A nanobody on a BrnT-family toxin: a worked series of mutations

The target is a BrnT family toxin from the Rhizobium/Agrobacterium group, and the sequence shown may be one domain of it. BrnT proteins are the toxin halves of bacterial toxin–antitoxin pairs. The binder is a nanobody, a single antibody domain that reaches its target mainly through three loops, CDR1, CDR2 and CDR3. Structures and effects alike are computed from models of the interface, not measured. Whether any of these designs really binds is unknown.

Target sequence: MRKHGVGFQTAIRIFENAVLSWVDERAAYGELRHHTIGQIEGVVFLAVIHTDRAGKIRLISARPANRRERKRYDEEIRKRVEP
Starting nanobody: QVQLQESGGGLVQAGGSLRLSCVASGRSISTLAMVWFRQAPGKERKFVAAILGDETAYAESVKGRFTISRDNAKNTVHLQMNSLKPEDTAVYYCHSNDLTENKPYWGKGTQVTVSS

This is the structural model for those sequences.
């Protein structure tokens, strides 16, 4: 919990707003991992890693989004909300 | 392609309870982030509660009174609303993000009216 990650009660709040998600193709073939980038109140950007295993989602980690991830989010999501 | 249909709204007196349901089709809800929002007349749409896997989150104004849950067998998310107040009057929307297609889905909403 305290190893520089974000608590999952906080991380789930990114779903209050638009998110950008993709599958990590480098992940183990027996378990898909999803990377989801979102923001809380326009200020806190988080990267949340989760799996879909046998129809059950499991949160793996949550951390602040890095510069590349935030840039990708801004480019993809803000384009969707025009006008 | 996900379709969401809300139900369970209505008129209730303050202090009463309602249970909202959101039935999903096209995708199993066990693989989706499911969120309830509400929108009062003349106000912005506001977050109420979310569920992803075993994790839940609530707006501060509803903590202790509202409970989000899911029934995977019926592909349904519920919002149990207890100790209702006139301030809870709003149209309640079910929302999801399809994480594989990066596409948001909204239900049509269900009206909740709490009279004093």
């Amino acid at each position: 919990m305290r190893k520089h990650g974000v608590g999952f009660q906080t991380a789930i709040r990114i779903f209050e707003n638009a998110v950008l998600s993709w599958v990590d193709e480098r992940a183990a073939y027996g378990e898909l991992r999803h990377h989801t980038i979102g923001q809380i109140e326009g200020v806190v950007f988080l990267a949340v890693i989760h799996t879909d295993r046998a129809g059950k989602i499991r949160l793996i980690s949550a951390r602040p989004a890095n510069r590349r991830e935030r840039k990708r989010y801004d480019e993809e999501i803000r384009k969707r909300v025009e006008p | 392609q996900v379709q969401l249909q809300e139900s369970g709204g209505g008129l209730v007196q303050a202090g009463g309870s309602l249970r909202l349901s959101c039935v999903a089709s096209g995708r199993s809800i066990s693989t989706l982030a499911m969120v309830w929002f509400r929108q009062a007349p003349g106000k912005e749409r506001k977050f109420v509660a979310a569920i992803l896997g075993d994790e839940t989150a609530y707006a501060e104004s509803v903590k202790g009174r509202f409970t989000i849950s899911r029934d995977n067998a019926k592909n349904t998310v519920h919002l149990q609303m207890n100790s209702l107040k006139p301030e809870d009057t709003a149209v309640y929307y079910c929302h999801s993000n399809d994480l594989t297609e990066n596409k948001p889905y909204w239900g049509k909403g269900t009206q909740v009216t709490v009279s004093s």

Residues are numbered sequentially along each chain, not by an antibody numbering scheme. In the starting model, the nanobody sits against a helix of the target (F8 to E16), nearby strands and the loop at G55. From CDR1, S30 hydrogen-bonds to the backbone of target G55, T31 packs beside it, and A33 and V35 rest on target F15. From CDR2, A50, L52 and A57 meet target I12, D54 forms a salt bridge with target K56, and E55 lies against target F8 and L59. From CDR3, N97 touches target V19, L99 touches target S21, and N102 bonds to the backbone of S21. Framework residues F37 and F47 lean on target E16.

Each trial changes one or two binder residues in the baseline, the best design so far. A mutation is kept only if the prediction improves.

1. Problem: In CDR2, E55 packs on target F8 and L59, two greasy residues. What happens with E55M, which swaps a charged side chain for a greasy one? Solution: The mutation is computed to be unfavorable, and the baseline stays as it was. The model gives M55 no dependable placement. On polarity alone methionine should suit these neighbors, so the contacts do not explain the loss.

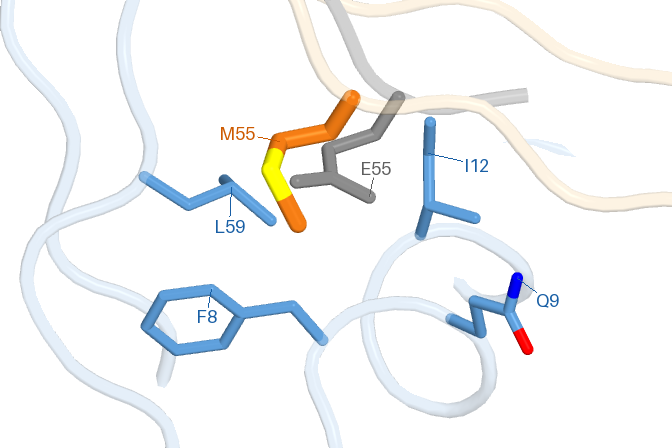
Close-up of E55M, with the old side chain in gray, the new one in orange, and target residues F8, Q9, I12 and L59 in blue. Throughout, dashed lines are the polar contacts of just the one model drawn; some don't hold up in repeat predictions, and the text doesn't count them.

2. Problem: L52, in the middle of CDR2, packs on target I12, F15, I57 and L59. Does L52V, a slightly smaller greasy residue, serve as well? Solution: Predicted affinity is higher, and V52 joins the baseline. It still packs on I12, F15 and I57 but gives up L59. Around it, S30 now packs on K56, E55 on I12, and L99 on H50, while A50 lets go of I12. A likely reason is that the smaller side chain keeps the greasy contact and leaves its neighbors room to settle.

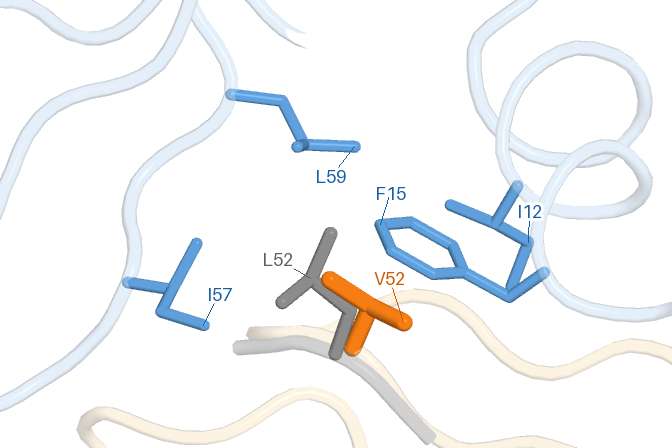
Close-up of L52V, with target residues I12, F15, I57 and L59.

3. Problem: V35, in CDR1, only grazes target F15, while D54, in CDR2, holds a salt bridge with target K56. What does the pair V35W/D54Y do? Solution: It brings a large predicted loss, so the baseline is unchanged. Neither new side chain has a trustworthy position in the model. Tyrosine carries no negative charge to pair with K56, which probably contributes, but the trial cannot divide the loss between the two mutations.

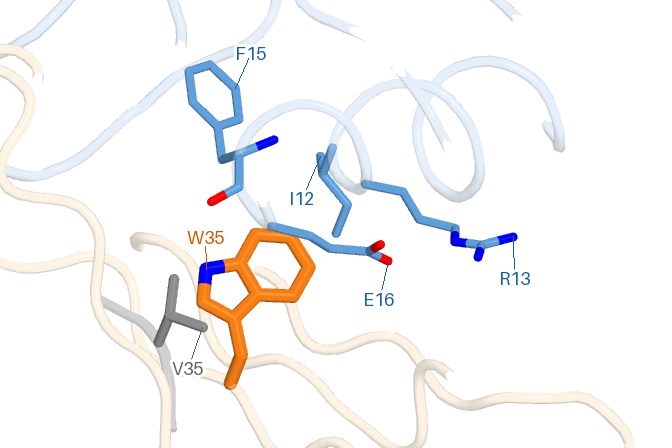
Close-up of V35W, with target residues I12, R13, F15 and E16.

4. Problem: S28, in CDR1, lies at the fringe near target G55, and T100, in CDR3, packs on target H34. How does S28N/T100N fare? Solution: The pair is computed to be neutral, and the baseline is retained. N28 has no lasting contact with the target, and N100 makes only slight contact with H34. Both changes swap one small or mid-sized polar residue for another, which may be why so little shifts.

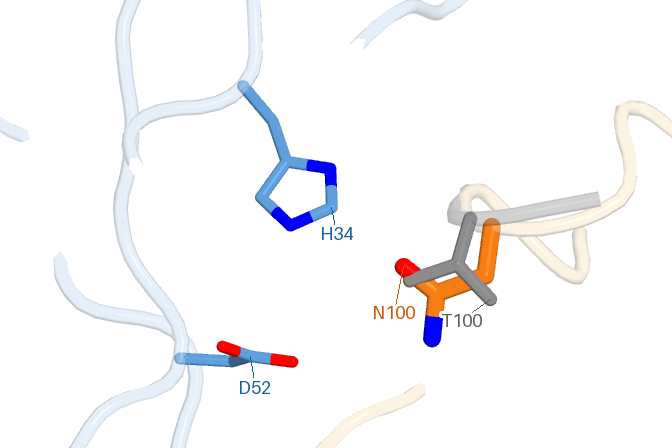
Close-up of T100N, with target residues H34 and D52.

5. Problem: In the baseline, S30 bonds to the backbone of target G55, packs on K56 and shares a backbone-to-backbone hydrogen bond with I57. E55 packs on F8, I12 and L59. What follows from S30H/E55M? Solution: Predicted affinity is lower, and the baseline holds. The model places neither new side chain with confidence. E55M was also unfavorable by itself, so it may account for some or all of the loss; the effect of S30H remains open.

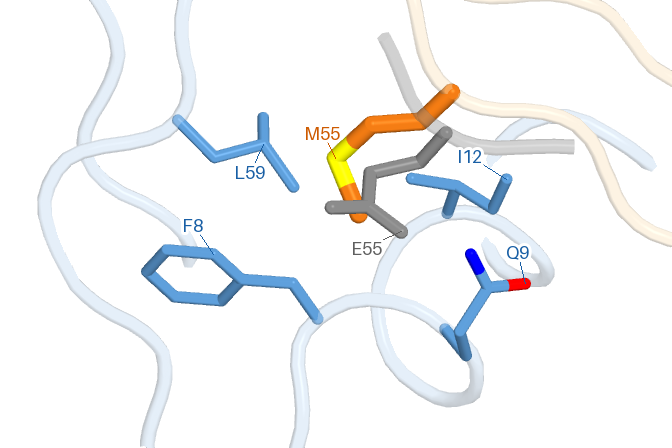
Close-up of E55M, with target residues F8, Q9, I12 and L59.

6. Problem: L32, in CDR1, makes marginal contact with target I57, and N97, in CDR3, packs on target F15. Does L32N/N97S matter? Solution: The prediction is essentially level, so the baseline carries on. N32 stays marginal and S97 still packs on F15. Elsewhere A57 gains a contact with Q9, while S30 loses K56 and its backbone bond with I57, and E55 loses I12. The unchanged contact with F15 suggests that a small polar residue is tolerated at 97.

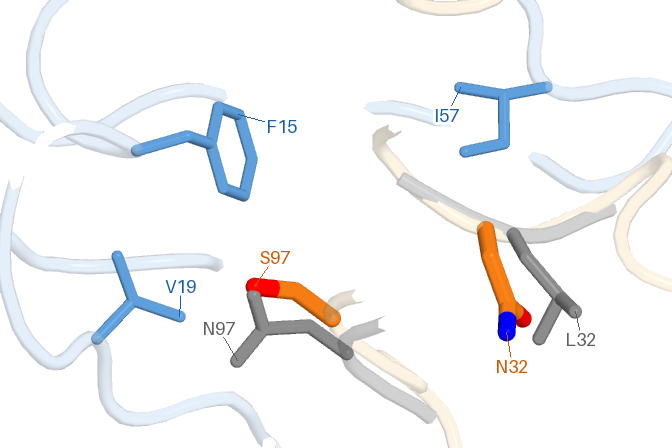
Close-up of N97S and L32N, with target residues F15, V19 and I57.

7. Problem: S28 skims target G55, and M34, also in CDR1, has no steady contact with the target. What does S28I/M34T change? Solution: The pair is computed to be favorable, and I28 and T34 enter the baseline. Yet I28 touches G55 as lightly as before, and T34 still makes no steady contact. The one new contact is F47 on target R13. That is too little to explain the gain, and the two mutations cannot be told apart.

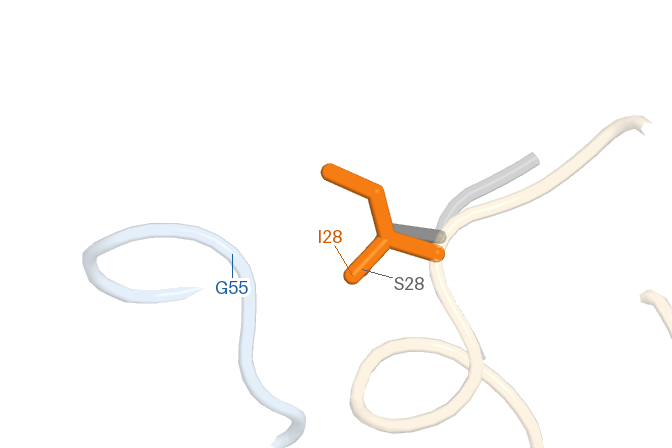
Close-up of S28I, with target residue G55.

8. Problem: N102, in CDR3, packs on target L20 and S21, and its side chain bonds to the backbone of S21. Can N102L, similar in size but greasy, replace it? Solution: The mutation is computed to be unfavorable, and N102 remains. L102 packs on S21 and R80 but loses L20 and the side-chain bond to S21. F47 also leaves R13, though the backbone of T56 gains a bond to Q9. The likely cost is polarity: leucine's side chain cannot hydrogen-bond.

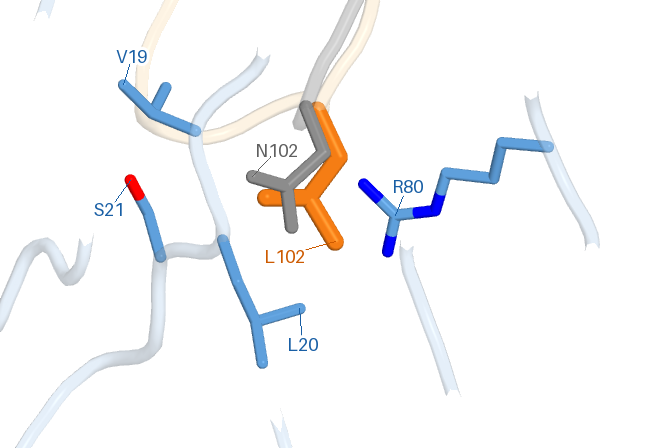
Close-up of N102L, with target residues V19, L20, S21 and R80.

9. Problem: S30 bonds to target G55 and I57 and packs on K56, while L99, in CDR3, packs on target F15 and H50. What does S30Y/L99W, a pair of large aromatics, do? Solution: Predicted affinity is far lower, and the baseline stands. Y30 packs on G55 and K56 without either hydrogen bond. W99 reaches S21, H34, H50 and I57 but gives up F15. The lost bonds at 30 probably matter, although the mutations were not separated.

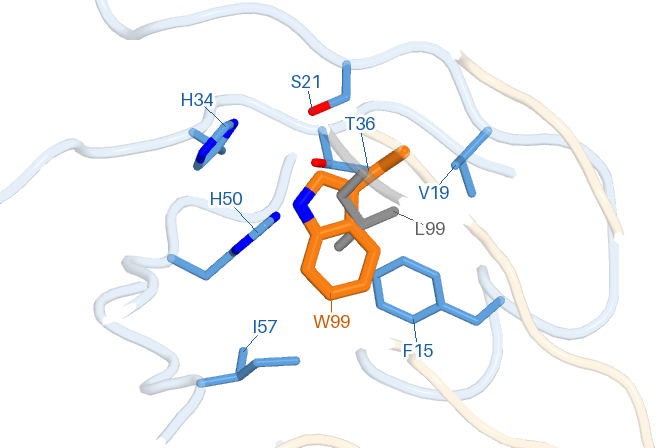
Close-up of L99W, with target residues F15, V19, S21, H34, T36, H50 and I57.

10. Problem: L99 packs on target F15 and H50. Does L99F, aromatic but smaller than tryptophan, change the picture? Solution: Almost no difference is predicted, so L99 stays. F99 keeps both contacts and adds S21 and I57. The backbone of T56 gains a bond to Q9, while F47 loses R13. One greasy side chain seems to stand in for the other, and the extra contacts bring no predicted benefit.

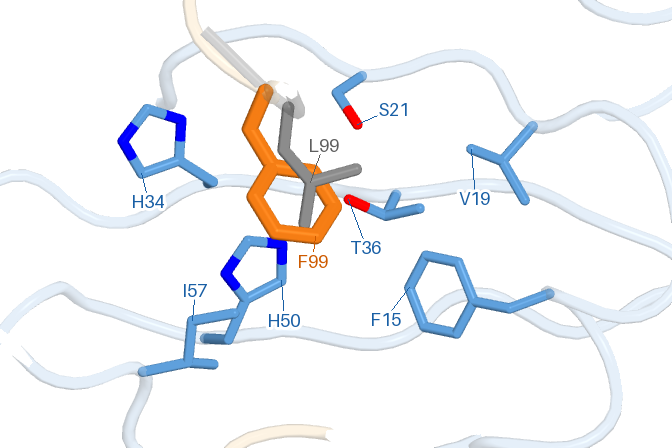
Close-up of L99F, with target residues F15, V19, S21, H34, T36, H50 and I57.

11. Problem: I28 skims target G55, and A33, in CDR1, packs on target F15. What does I28G/A33D do, removing one side chain and adding a negative charge? Solution: A predicted loss follows, and the baseline is kept. G28 has no steady contact. D33 still packs on F15, but neighboring S30 loses both of its hydrogen bonds and its contact with K56. A charge facing greasy F15 is a plausible cause, though the glycine may share the blame.

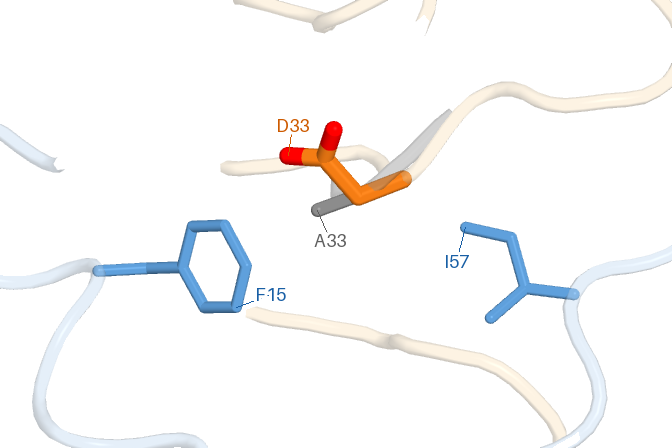
Close-up of A33D, with target residues F15 and I57.

12. Problem: V52 now packs on target I12, F15 and I57. Would V52W, far larger and aromatic, grip better? Solution: No; predicted affinity is lower, and valine remains. W52 packs on I12, F15, V48, H50, I57 and L59, twice as many residues as before. Meanwhile F47 loses R13, E55 loses I12, and binder R70 no longer sits close to the like-charged K56. The size of tryptophan probably disturbs its surroundings more than its added contacts repay.

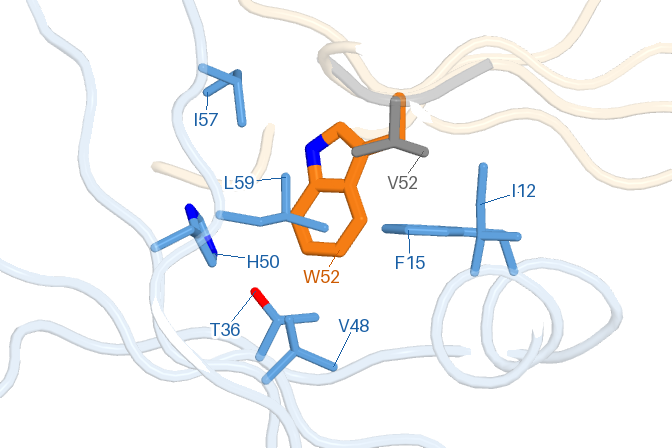
Close-up of V52W, with target residues I12, F15, T36, V48, H50, I57 and L59.

13. Problem: N97 packs on target F15, and L99 packs on F15 and H50. What if their characters are exchanged, as N97I/L99N? Solution: The pair is computed to be strongly unfavorable, and the baseline is untouched. I97 packs on V19. N99 packs on S21 and hydrogen-bonds to it. F47 drops R13. Both CDR3 positions have now let go of aromatic F15, a likely part of the cost, but neither mutation can be blamed alone.

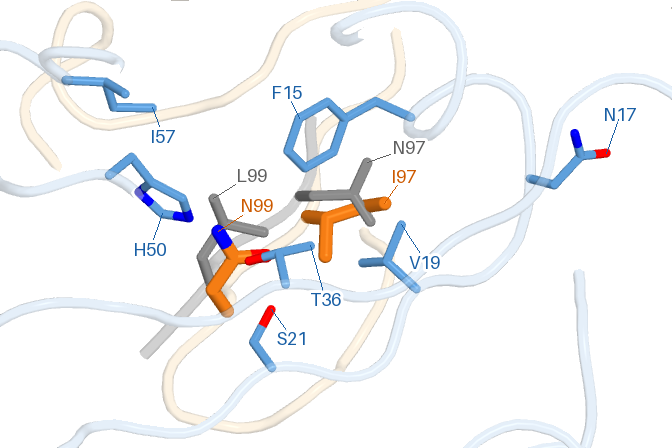
Close-up of L99N and N97I, with target residues F15, N17, V19, S21, T36, H50 and I57.

14. Problem: S30 keeps its bonds to target G55 and I57, and A57, in CDR2, packs on target I12 and R13. How does S30N/A57Y turn out? Solution: There is a large predicted loss, and the baseline persists. Neither new side chain is placed reliably, so there are no new contacts to read. Tyrosine is much bulkier than alanine and may not fit against the helix, but N30 arrived with it.

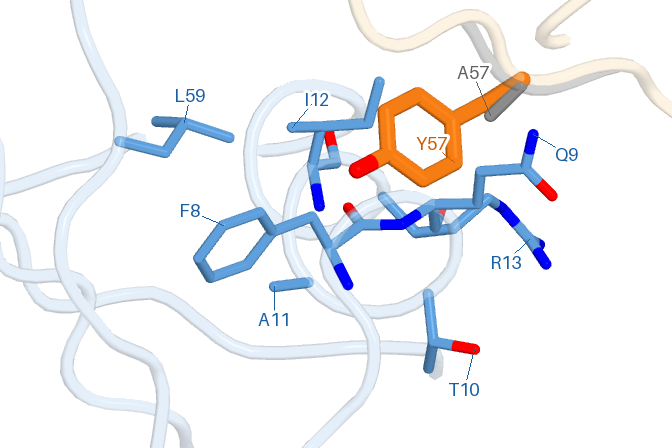
Close-up of A57Y, the variant laid onto the earlier design's pose, with target residues F8, Q9, T10, A11, I12, R13 and L59.

15. Problem: V35 packs on target F15, and H95, at the start of CDR3, just reaches it. Does V35L/H95L improve matters? Solution: Predicted affinity is lower, and both original residues stay. L35 packs on F15 and E16, and L95 on E16. A50 gains I12, A57 gains Q9, and N97 bonds to the backbone of N17. Contacts increase while the prediction worsens, so they do not explain this result.

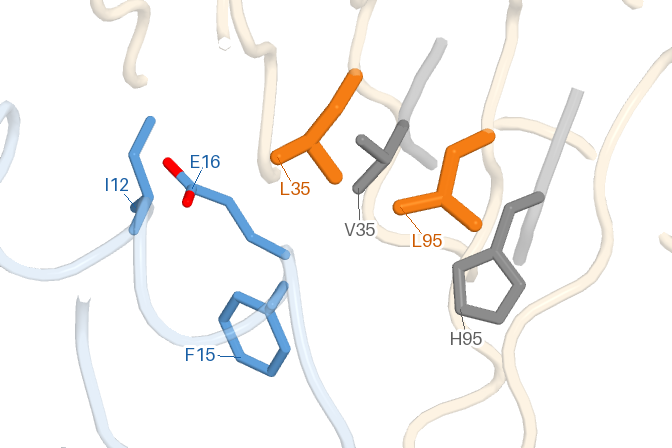
Close-up of V35L and H95L, with target residues I12, F15 and E16.

16. Problem: S30 bonds to target G55 and I57, and L99 packs on F15 and H50. L99F alone made little difference; what about S30N/L99F? Solution: The pair is computed to be unfavorable, and the baseline continues. F99 packs on F15, S21, H34, H50 and I57. N30 keeps K56 and the backbone bond with I57 but loses the side-chain bond to G55, and F47 loses R13. Since L99F was neutral alone, S30N probably carries the cost, with that lost bond a likely reason.

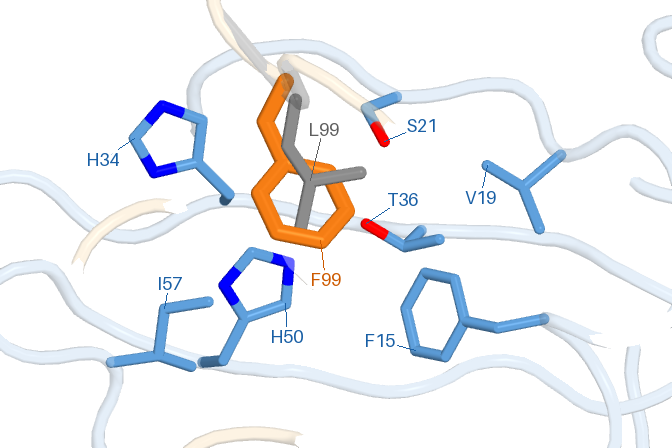
Close-up of L99F, with target residues F15, V19, S21, H34, T36, H50 and I57.

17. Problem: A33 packs on target F15. What does A33K, long and positively charged, do on its own? Solution: Predicted affinity is much lower, and alanine stays. The model cannot settle where K33 goes. A long, charged side chain is a poor match for a spot where a small one meets greasy F15, and this fits the earlier loss with aspartate.

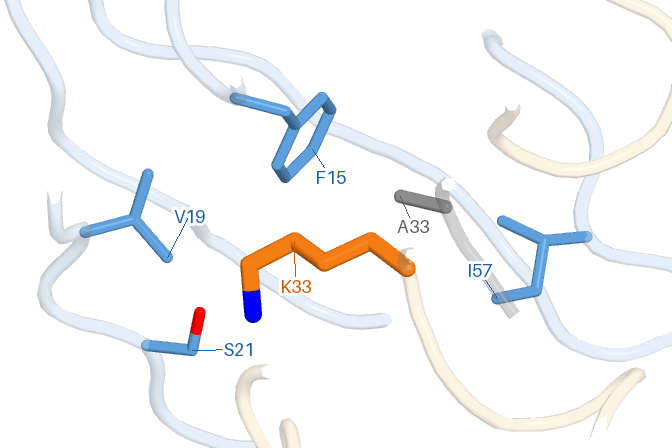
Close-up of A33K, with target residues F15, V19, S21 and I57.

18. Problem: L99 packs on target F15 and H50, while P104, late in CDR3, has no steady contact with the target. What does L99P/P104E do? Solution: The pair is computed to be favorable, and both mutations join the baseline. P99 keeps H50, loses F15 and gains a backbone hydrogen bond to S21. E104 packs on A18, and N97 bonds to the backbone of N17. The added polar contacts may help, but the trial does not show which mutation matters more.

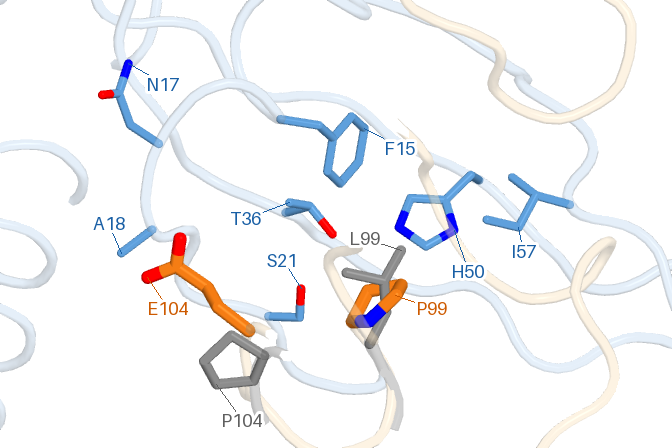
Close-up of L99P and P104E, with target residues F15, N17, A18, S21, T36, H50 and I57.

The last baseline is the overall best. It carries L52V, S28I, M34T, L99P and P104E, and its predicted affinity is far higher than that of the starting design.

Final nanobody: QVQLQESGGGLVQAGGSLRLSCVASGRIISTLATVWFRQAPGKERKFVAAIVGDETAYAESVKGRFTISRDNAKNTVHLQMNSLKPEDTAVYYCHSNDPTENKEYWGKGTQVTVSS

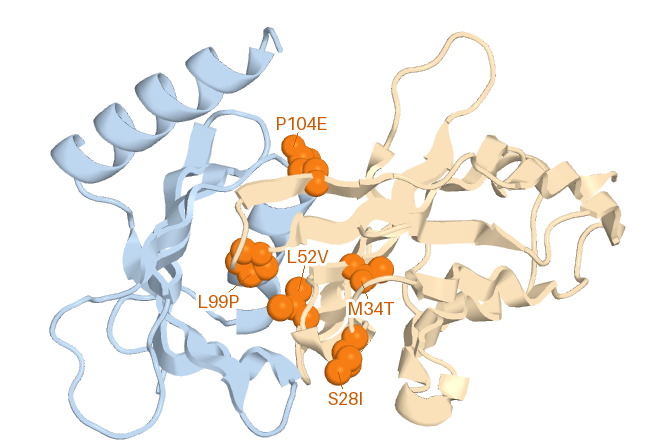
The whole final complex, target in pale blue and binder in pale orange, with the side chains that differ from the start as orange spheres.

What this target wants from a binder, as far as the predictions go, is a close fit around I12 and F15 framed by specific polar contacts. At position 52 they favor a compact greasy residue: valine does better than leucine, and tryptophan does worse than valine despite touching more. At 33 they favor small, uncharged alanine; lysine is strongly unfavorable alone, and aspartate lost alongside another mutation. Alanine at 57 and valine at 35 also look worth keeping, though their replacements were tried only in pairs.

The polar frame deserves equal care. Serine at 30 bonds to the backbone of target G55, and every pair that replaced it lost; the evidence is clearest for asparagine. Asparagine at 102 is favored over leucine, probably for its bond to the backbone of S21. Glutamate at 55 is favored over methionine, for reasons the contacts leave unclear. Aspartate at 54 pairs with K56, and its one replacement lost in company.

Position 99 is more flexible. Leucine and phenylalanine are predicted to be equivalent, and proline gained together with glutamate at 104. Asparagine and tryptophan there appeared only in strongly unfavorable pairs. At 97, asparagine reaches F15, and serine seems tolerated. The gain from isoleucine at 28 and threonine at 34 is likewise shared and unexplained.

The predictions advise against charge at 33, bulk at 52 and the loss of the polar side chain at 102. They also warn against counting contacts: several mutations touched more of the target and were still predicted to bind no better, or worse.